Interviewer: What surface does the binder cover on our target, a DUF5678 domain-containing protein from Methanosarcinales?

Designer: A patch rich in phenylalanines, where a helix lies beside strands and their connecting loops. The structures and binding effects we discuss are all predictions, with no binder made or tested.

Interviewer: The target sequence, possibly one domain of the protein, is: MMDIRELYRRYGSGHIACIDDTVVAHDKTFKKVFETVKENGLLGNKHLIFRFIPPEESVCVYQLCS

The starting binder, an 87-residue minibinder, is: SEEELFRAALNAENYPTAILALMVELGEDVDEEEVMYNPEVLIRKGAELLRKHPELIKIVKRILEEAKKEGREDWVRVLEKVLKEAN

This is the structural model for those sequences.
Amino acid sequence: MMDIRELYRRYGSGHIACIDDTVVAHDKTFKKVFETVKENGLLGNKHLIFRFIPPEESVCVYQLCS
Amino acid sequence: SEEELFRAALNAENYPTAILALMVELGEDVDEEEVMYNPEVLIRKGAELLRKHPELIKIVKRILEEAKKEGREDWVRVLEKVLKEAN
Repeated sequence: MMDIRELYRRYGSGHIACIDDTVVAHDKTFKKVFETVKENGLLGNKHLIFRFIPPEESVCVYQLCS
Repeated sequence: SEEELFRAALNAENYPTAILALMVELGEDVDEEEVMYNPEVLIRKGAELLRKHPELIKIVKRILEEAKKEGREDWVRVLEKVLKEAN
């Protein structure tokens, strides 16, 4: 699983969907990420993970809540 | 379908994202930033979702059982509160 700081550097804050280590969707909104995954028929994939990339100032706080 | 929604929610990294998946699938318009950072708001909005869509209660209970098996204590605490408040 990729490090959250590396993901922030690559994609900025927002949401991503990954299959294994491959990012298949990213957007500022979860709605767009979810819709993209659904449209591509990926919702049933057992290797799918939805991840949240918090804004830089919130990254530590959010990780404690998870 | 119910199974796809269950798997999508369970495939979320954390419980706020799991609940967002349920909301988006049902076409609910939600302030994502508010729910991602405010557990009390997330619980209230989650309970509202279940009251509007009672068919989700079975799915949420299944997610709760998987969270218990996997030792996701924060998921268990939040999902139990969502179910209680929806009731």

How do they meet?

Designer: The binder's second helix lies against Phe30, Lys31 and Phe34 of the target helix. Binder Glu13, in the preceding loop, pairs its backbone with that of target Phe50 on a strand. The third helix reaches target Thr29, Phe30, His15 and Phe52. We compare each design with the reference, meaning the best so far, beginning with this starting binder.

Interviewer: What does R7F/E32M do?

Designer: Binder Arg7, in the first helix, grazes target Leu43 and Gly44. Glu32, in the third, rests against target Thr29 and Phe30 and hydrogen-bonds to the backbone of Phe30 and Lys31. This design ranks worse. Phe7 packs against Leu43 and Gly44, but Met32 shifts to target Phe52. Its side chain cannot replace those hydrogen bonds, a plausible cost, though either change could be responsible.

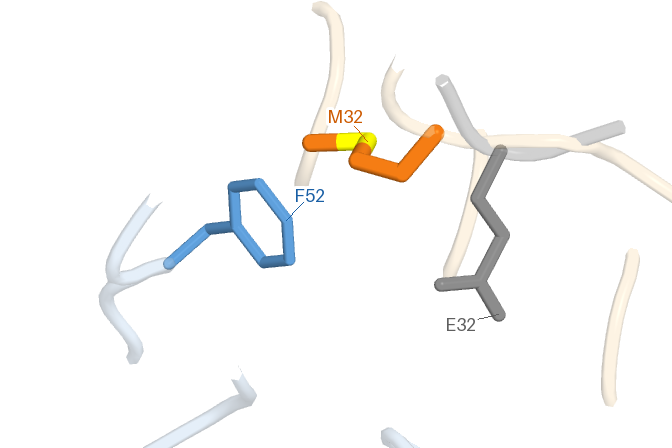
E32M near target Phe52, with the old binder laid onto the new pose; old side chains are gray, new ones orange and target residues blue. The close-ups each come from a single predicted structure, whose polar contacts are dashed; the description keeps to bonds found in a majority of the models.

Interviewer: And D74E?

Designer: Binder Asp74, in the sixth helix, has no steady contact with the target. Lengthening it is predicted to be harmless. Glu74 keeps the charge and only brushes target Leu64, so the interface has little reason to respond.

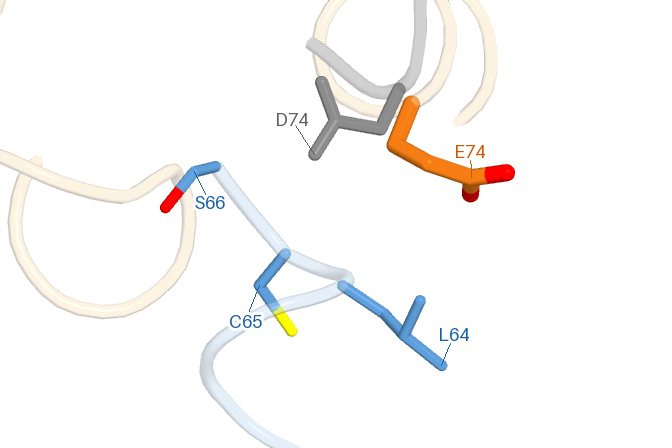
D74E with target Leu64, Cys65 and Ser66.

Interviewer: What about A21L/E25Y, in the second helix?

Designer: Binder Ala21 touches target Phe30 and Phe34, while Glu25 lies against Phe34 and forms a salt bridge with Lys38. The pair ranks better and becomes the reference. Leu21 keeps both phenylalanines and also reaches target Phe50. Tyr25 gives up the salt bridge but stays against Phe34. Larger hydrophobic side chains probably cover this aromatic patch more fully, though I can't divide the credit between them.

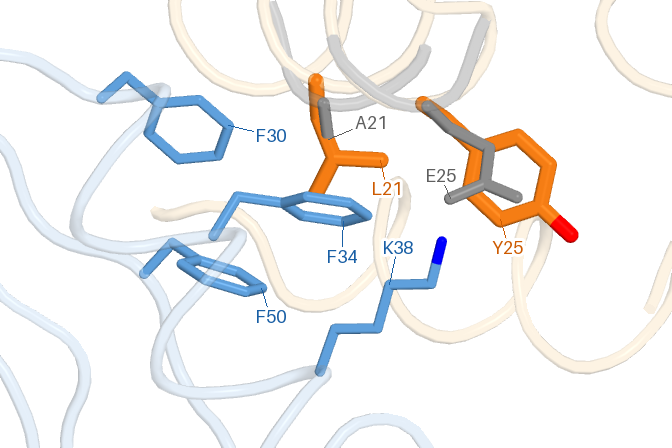
A21L/E25Y with target Phe30, Phe34, Lys38 and Phe50.

Interviewer: How does E4T/M36W compare?

Designer: Binder Glu4, in the first helix, touches target Leu43. Met36, in the third, lies against target His15 and Phe52 and has a backbone hydrogen bond to Tyr62. Together the changes are predicted to be harmful. Both new residues keep their packing partners, but several binder contacts with Tyr62 disappear, including that bond. A rigid tryptophan may fit less readily than flexible methionine, but the contacts don't settle the cause.

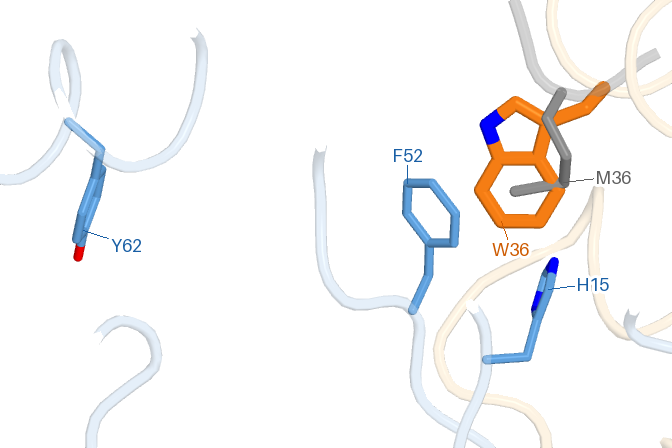
M36W with target His15, Phe52 and Tyr62.

Interviewer: What happens with N38Y?

Designer: Binder Asn38 sits in a loop, just grazing target Tyr62. The ranking stays about the same. Tyr38 finds no steady partner, and binder Tyr15, Pro16 and Val35 lose contact with Tyr62, which suggests those contacts count for little.

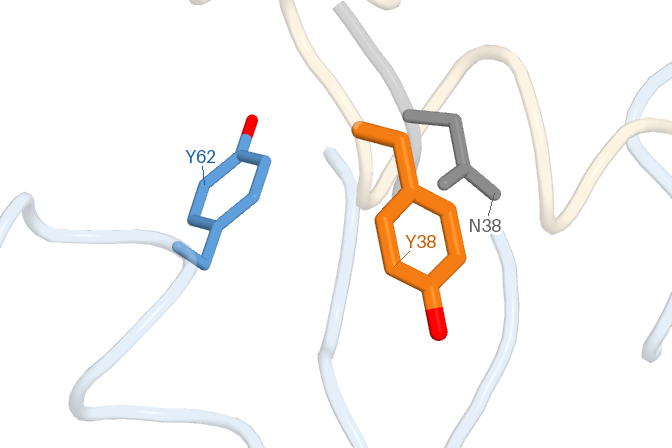
N38Y with target Tyr62.

Interviewer: Take E13K/V24I.

Designer: Besides pairing with target Phe50, binder Glu13 packs and forms a salt bridge with Arg51, and hydrogen-bonds to the Phe52 backbone. Val24 touches target Phe30, Lys31 and Phe34. The result ranks worse. Lys13 keeps the pairing and lies against target Met1, Ile49, Arg51 and Ser66, but loses the salt bridge and the Phe52 bond. Ile24 loses Phe30. Either the charge reversal or the extra bulk could be at fault.

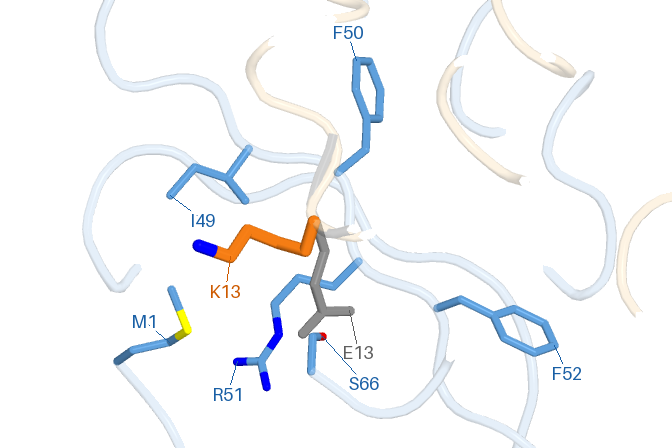
E13K with target Met1, Ile49, Phe50, Arg51, Phe52 and Ser66.

Interviewer: And L42K, in the fourth helix?

Designer: Binder Leu42 rests against target Tyr62. The change is predicted to be harmful. Lys42 instead hydrogen-bonds to the backbone of target Cys65, and the contacts around Tyr62 rearrange. Since other Tyr62 contacts seem dispensable, the cost may come from putting a charge where leucine supports hydrophobic packing, but that is uncertain.

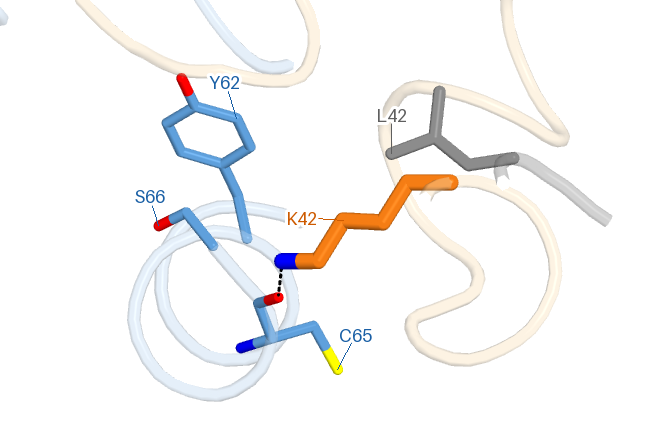
L42K with target Tyr62, Cys65 and Ser66.

Interviewer: What does T17I do?

Designer: Binder Thr17, early in the second helix, touches target Phe30. This design ranks better, so we carry it forward. Ile17 lies against the target strand at Phe50, Arg51 and Phe52. Both side chains branch close to the backbone, but isoleucine has no hydroxyl, which probably suits the aromatic surroundings. The gain comes even though binder Tyr15, Pro16 and Val35 again let go of target Tyr62.

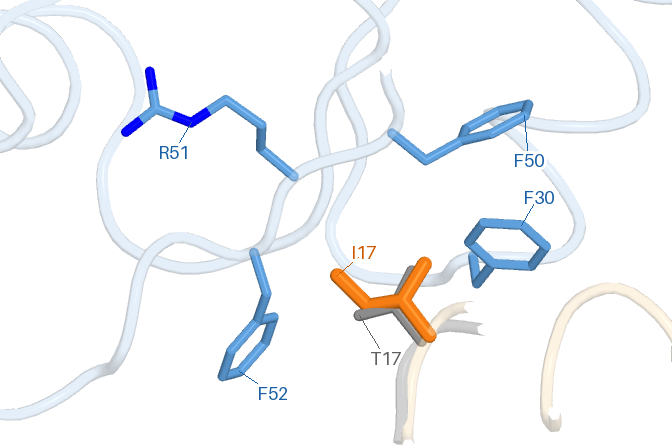
T17I with target Phe30, Phe50, Arg51 and Phe52.

Interviewer: Suppose we shorten two glutamates with E13D/E32A.

Designer: Binder Glu13 engages target Phe50, Arg51 and Phe52, while Glu32 touches Thr29 and bonds to the backbone of Phe30 and Lys31. The design ranks far worse. Asp13 retains the pairing and salt bridge, losing only the Phe52 bond. Ala32 loses its hydrogen bonds and merely skims target His15 and Phe30. I suspect position 32, because a carboxylate is well suited to the exposed backbone NH groups at the start of a helix, but the changes aren't separated.

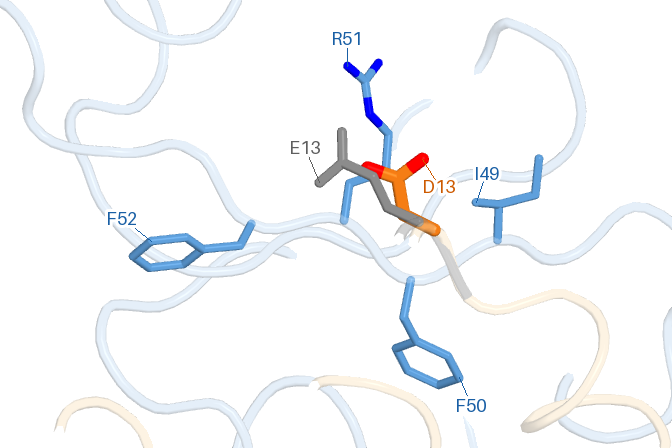
E13D with target Ile49, Phe50, Arg51 and Phe52.

Interviewer: What about E4R/E32Q?

Designer: Binder Glu4 now touches target Leu43 and Gly44, and Glu32 still sits at the start of the target helix. This combination is predicted to be harmful. Arg4 keeps the same neighbors. Gln32 stays against Thr29 and hydrogen-bonds to target His15 and the backbone of Lys28 and Phe30, but no longer to Lys31. A neutral amide may cap the helix less well than a carboxylate, although the charge reversal at position 4 could also contribute.

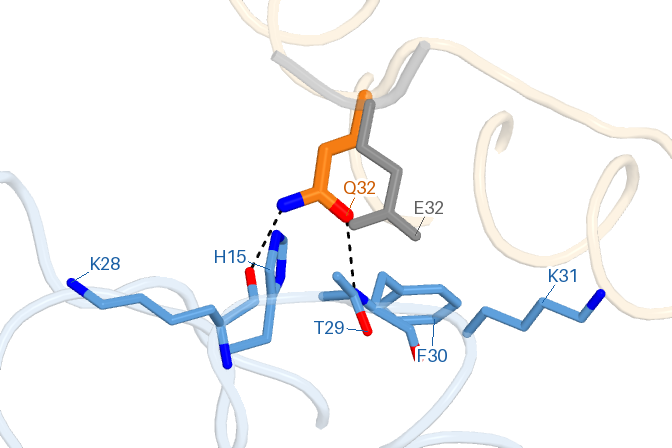
E32Q with target His15, Lys28, Thr29, Phe30 and Lys31.

Interviewer: How about L26M/P39E?

Designer: Neither binder Leu26, in the second helix, nor Pro39, in the fourth, touches the target steadily. The design ranks better and takes over as the reference. Met26 and Glu39 make no steady contact either, so the interface offers no explanation. An effect on the binder's own fold is possible.

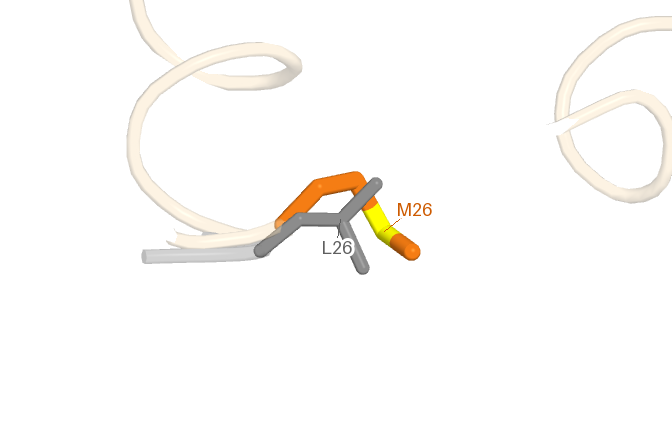
L26M, with no target residue close enough to be drawn.

Interviewer: And E13K on its own?

Designer: Binder Glu13 still has its salt bridge to target Arg51 and its backbone partners, Phe50 and Phe52. Here the change is predicted to be harmless. Lys13 keeps the Phe50 pairing and packs against Arg51, so the salt bridge and Phe52 bond appear optional. That casts suspicion on V24I in the earlier pair, though the reference has changed since then.

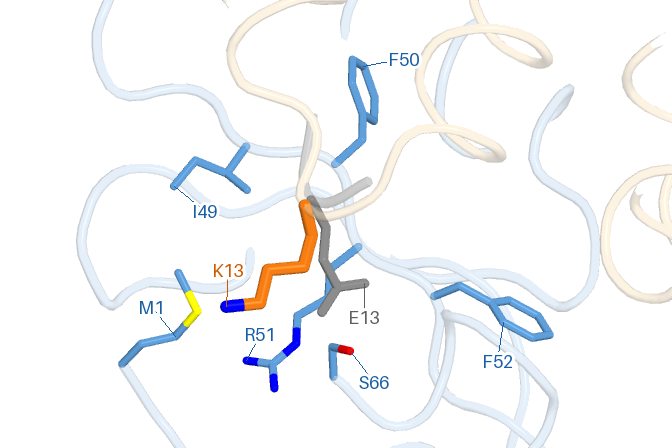
E13K with target Met1, Ile49, Phe50, Arg51, Phe52 and Ser66.

Interviewer: What does I17V do?

Designer: Binder Ile17 spans target Phe50, Arg51 and Phe52. With valine, the design ranks about level with the reference, and we keep isoleucine. Val17 touches only Phe50. Valine is nearly threonine's shape, so the earlier gain probably owes more to a nonpolar group against Phe50 than to extra reach.

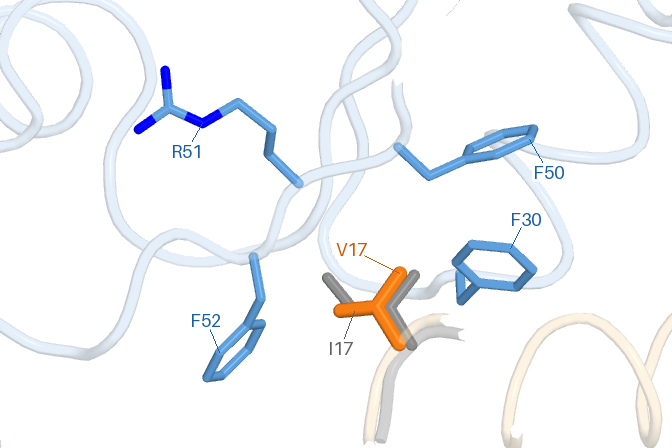
I17V with target Phe30, Phe50, Arg51 and Phe52.

Interviewer: And E4S/L21K?

Designer: Binder Glu4 lies against target Leu43 and Gly44, and Leu21 sits among Phe30, Phe34 and Phe50. These changes are predicted to be very harmful. No reliable binding arrangement emerges, so I can't describe new contacts. Burying a charged lysine among three aromatic rings, away from water, would probably be costly.

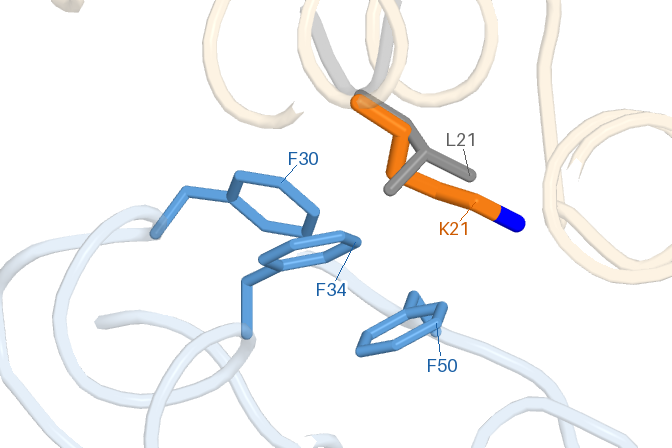
L21K with target Phe30, Phe34 and Phe50.

Interviewer: What if the pair is L21K/Y37N?

Designer: Binder Leu21 has those same three neighbors, and Tyr37, in the third helix, rests on target Phe52. This design also ranks far worse, and the prediction again cannot place the binder with confidence. Losing the Tyr37 ring may contribute, but Lys21 is common to both designs and is the likeliest cause.

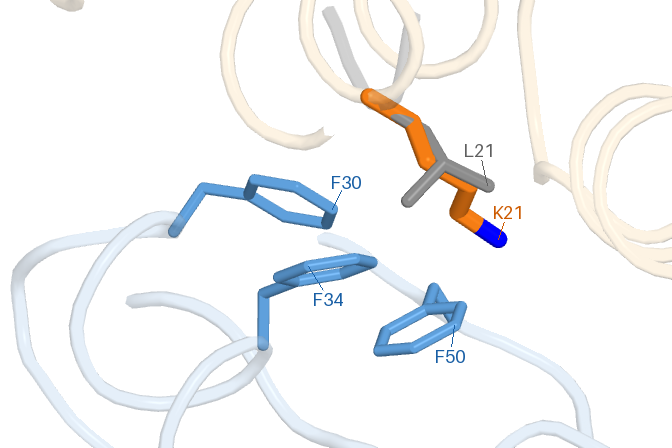
L21K with target Phe30, Phe34 and Phe50.

Interviewer: What happens with E13H?

Designer: Binder Glu13 pairs with target Phe50, bridges to Arg51 and bonds to the Phe52 backbone. Histidine makes little difference to the ranking, and the reference stands. His13 keeps the pairing and lies against target Arg51 and Ser66, while binder Pro16 and Glu39 pick up target Tyr62. Backbone pairing needs no particular side chain, which may explain the tolerance.

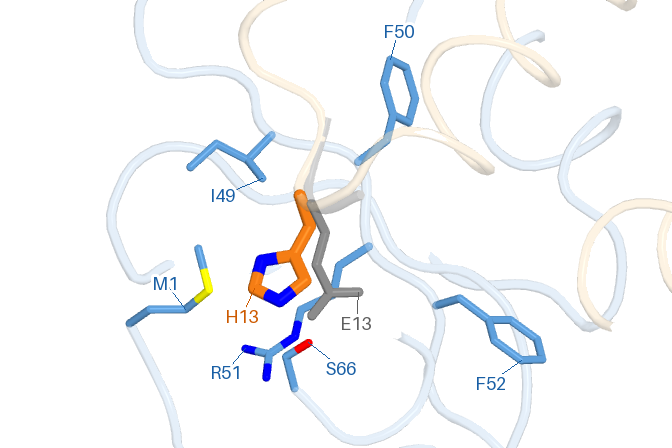
E13H with target Met1, Ile49, Phe50, Arg51, Phe52 and Ser66.

Interviewer: Which design is best overall?

Designer: The one carrying T17I/A21L/E25Y/L26M/P39E. It ranks far better than the start, and its interface is predicted with confidence. Its sequence is: SEEELFRAALNAENYPIAILLLMVYMGEDVDEEEVMYNEEVLIRKGAELLRKHPELIKIVKRILEEAKKEGREDWVRVLEKVLKEAN

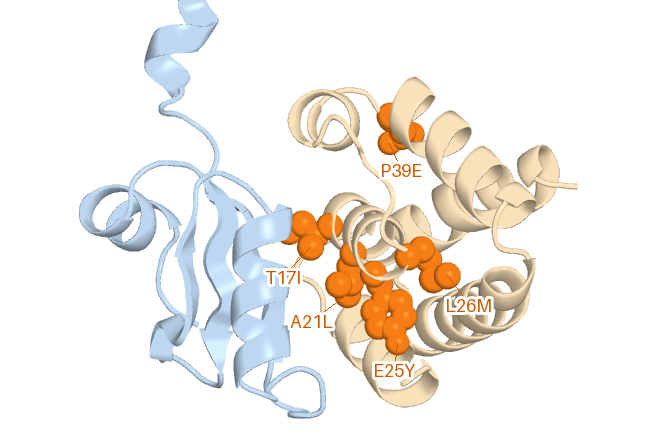
The whole final complex, with the target pale blue, the binder pale orange and side chains that differ from the start as orange spheres.

Interviewer: So what does this target want from a binder?

Designer: The predictions favor hydrophobic coverage of target Phe30, Phe34, Phe50 and Phe52. On the binder, that means isoleucine or valine at 17 and leucine at 21, the latter introduced together with Tyr25. Leu20 and Val24 complete that helix face, while Met36 and Tyr37 cover target Phe52.

They also favor two polar attachments. One is binder Glu32 against the backbone at the start of the target helix: every design replacing it ranks worse, though each carries a second change. The other is the backbone pairing of binder position 13 with target Phe50, where glutamate, lysine and histidine fare about equally.

Above all, the predictions argue against lysine at binder position 21. They also disfavor lysine at 42 and, less certainly, extra bulk at 24 or 36. A salt bridge to target Arg51 and added contacts with target Tyr62 appear to offer little.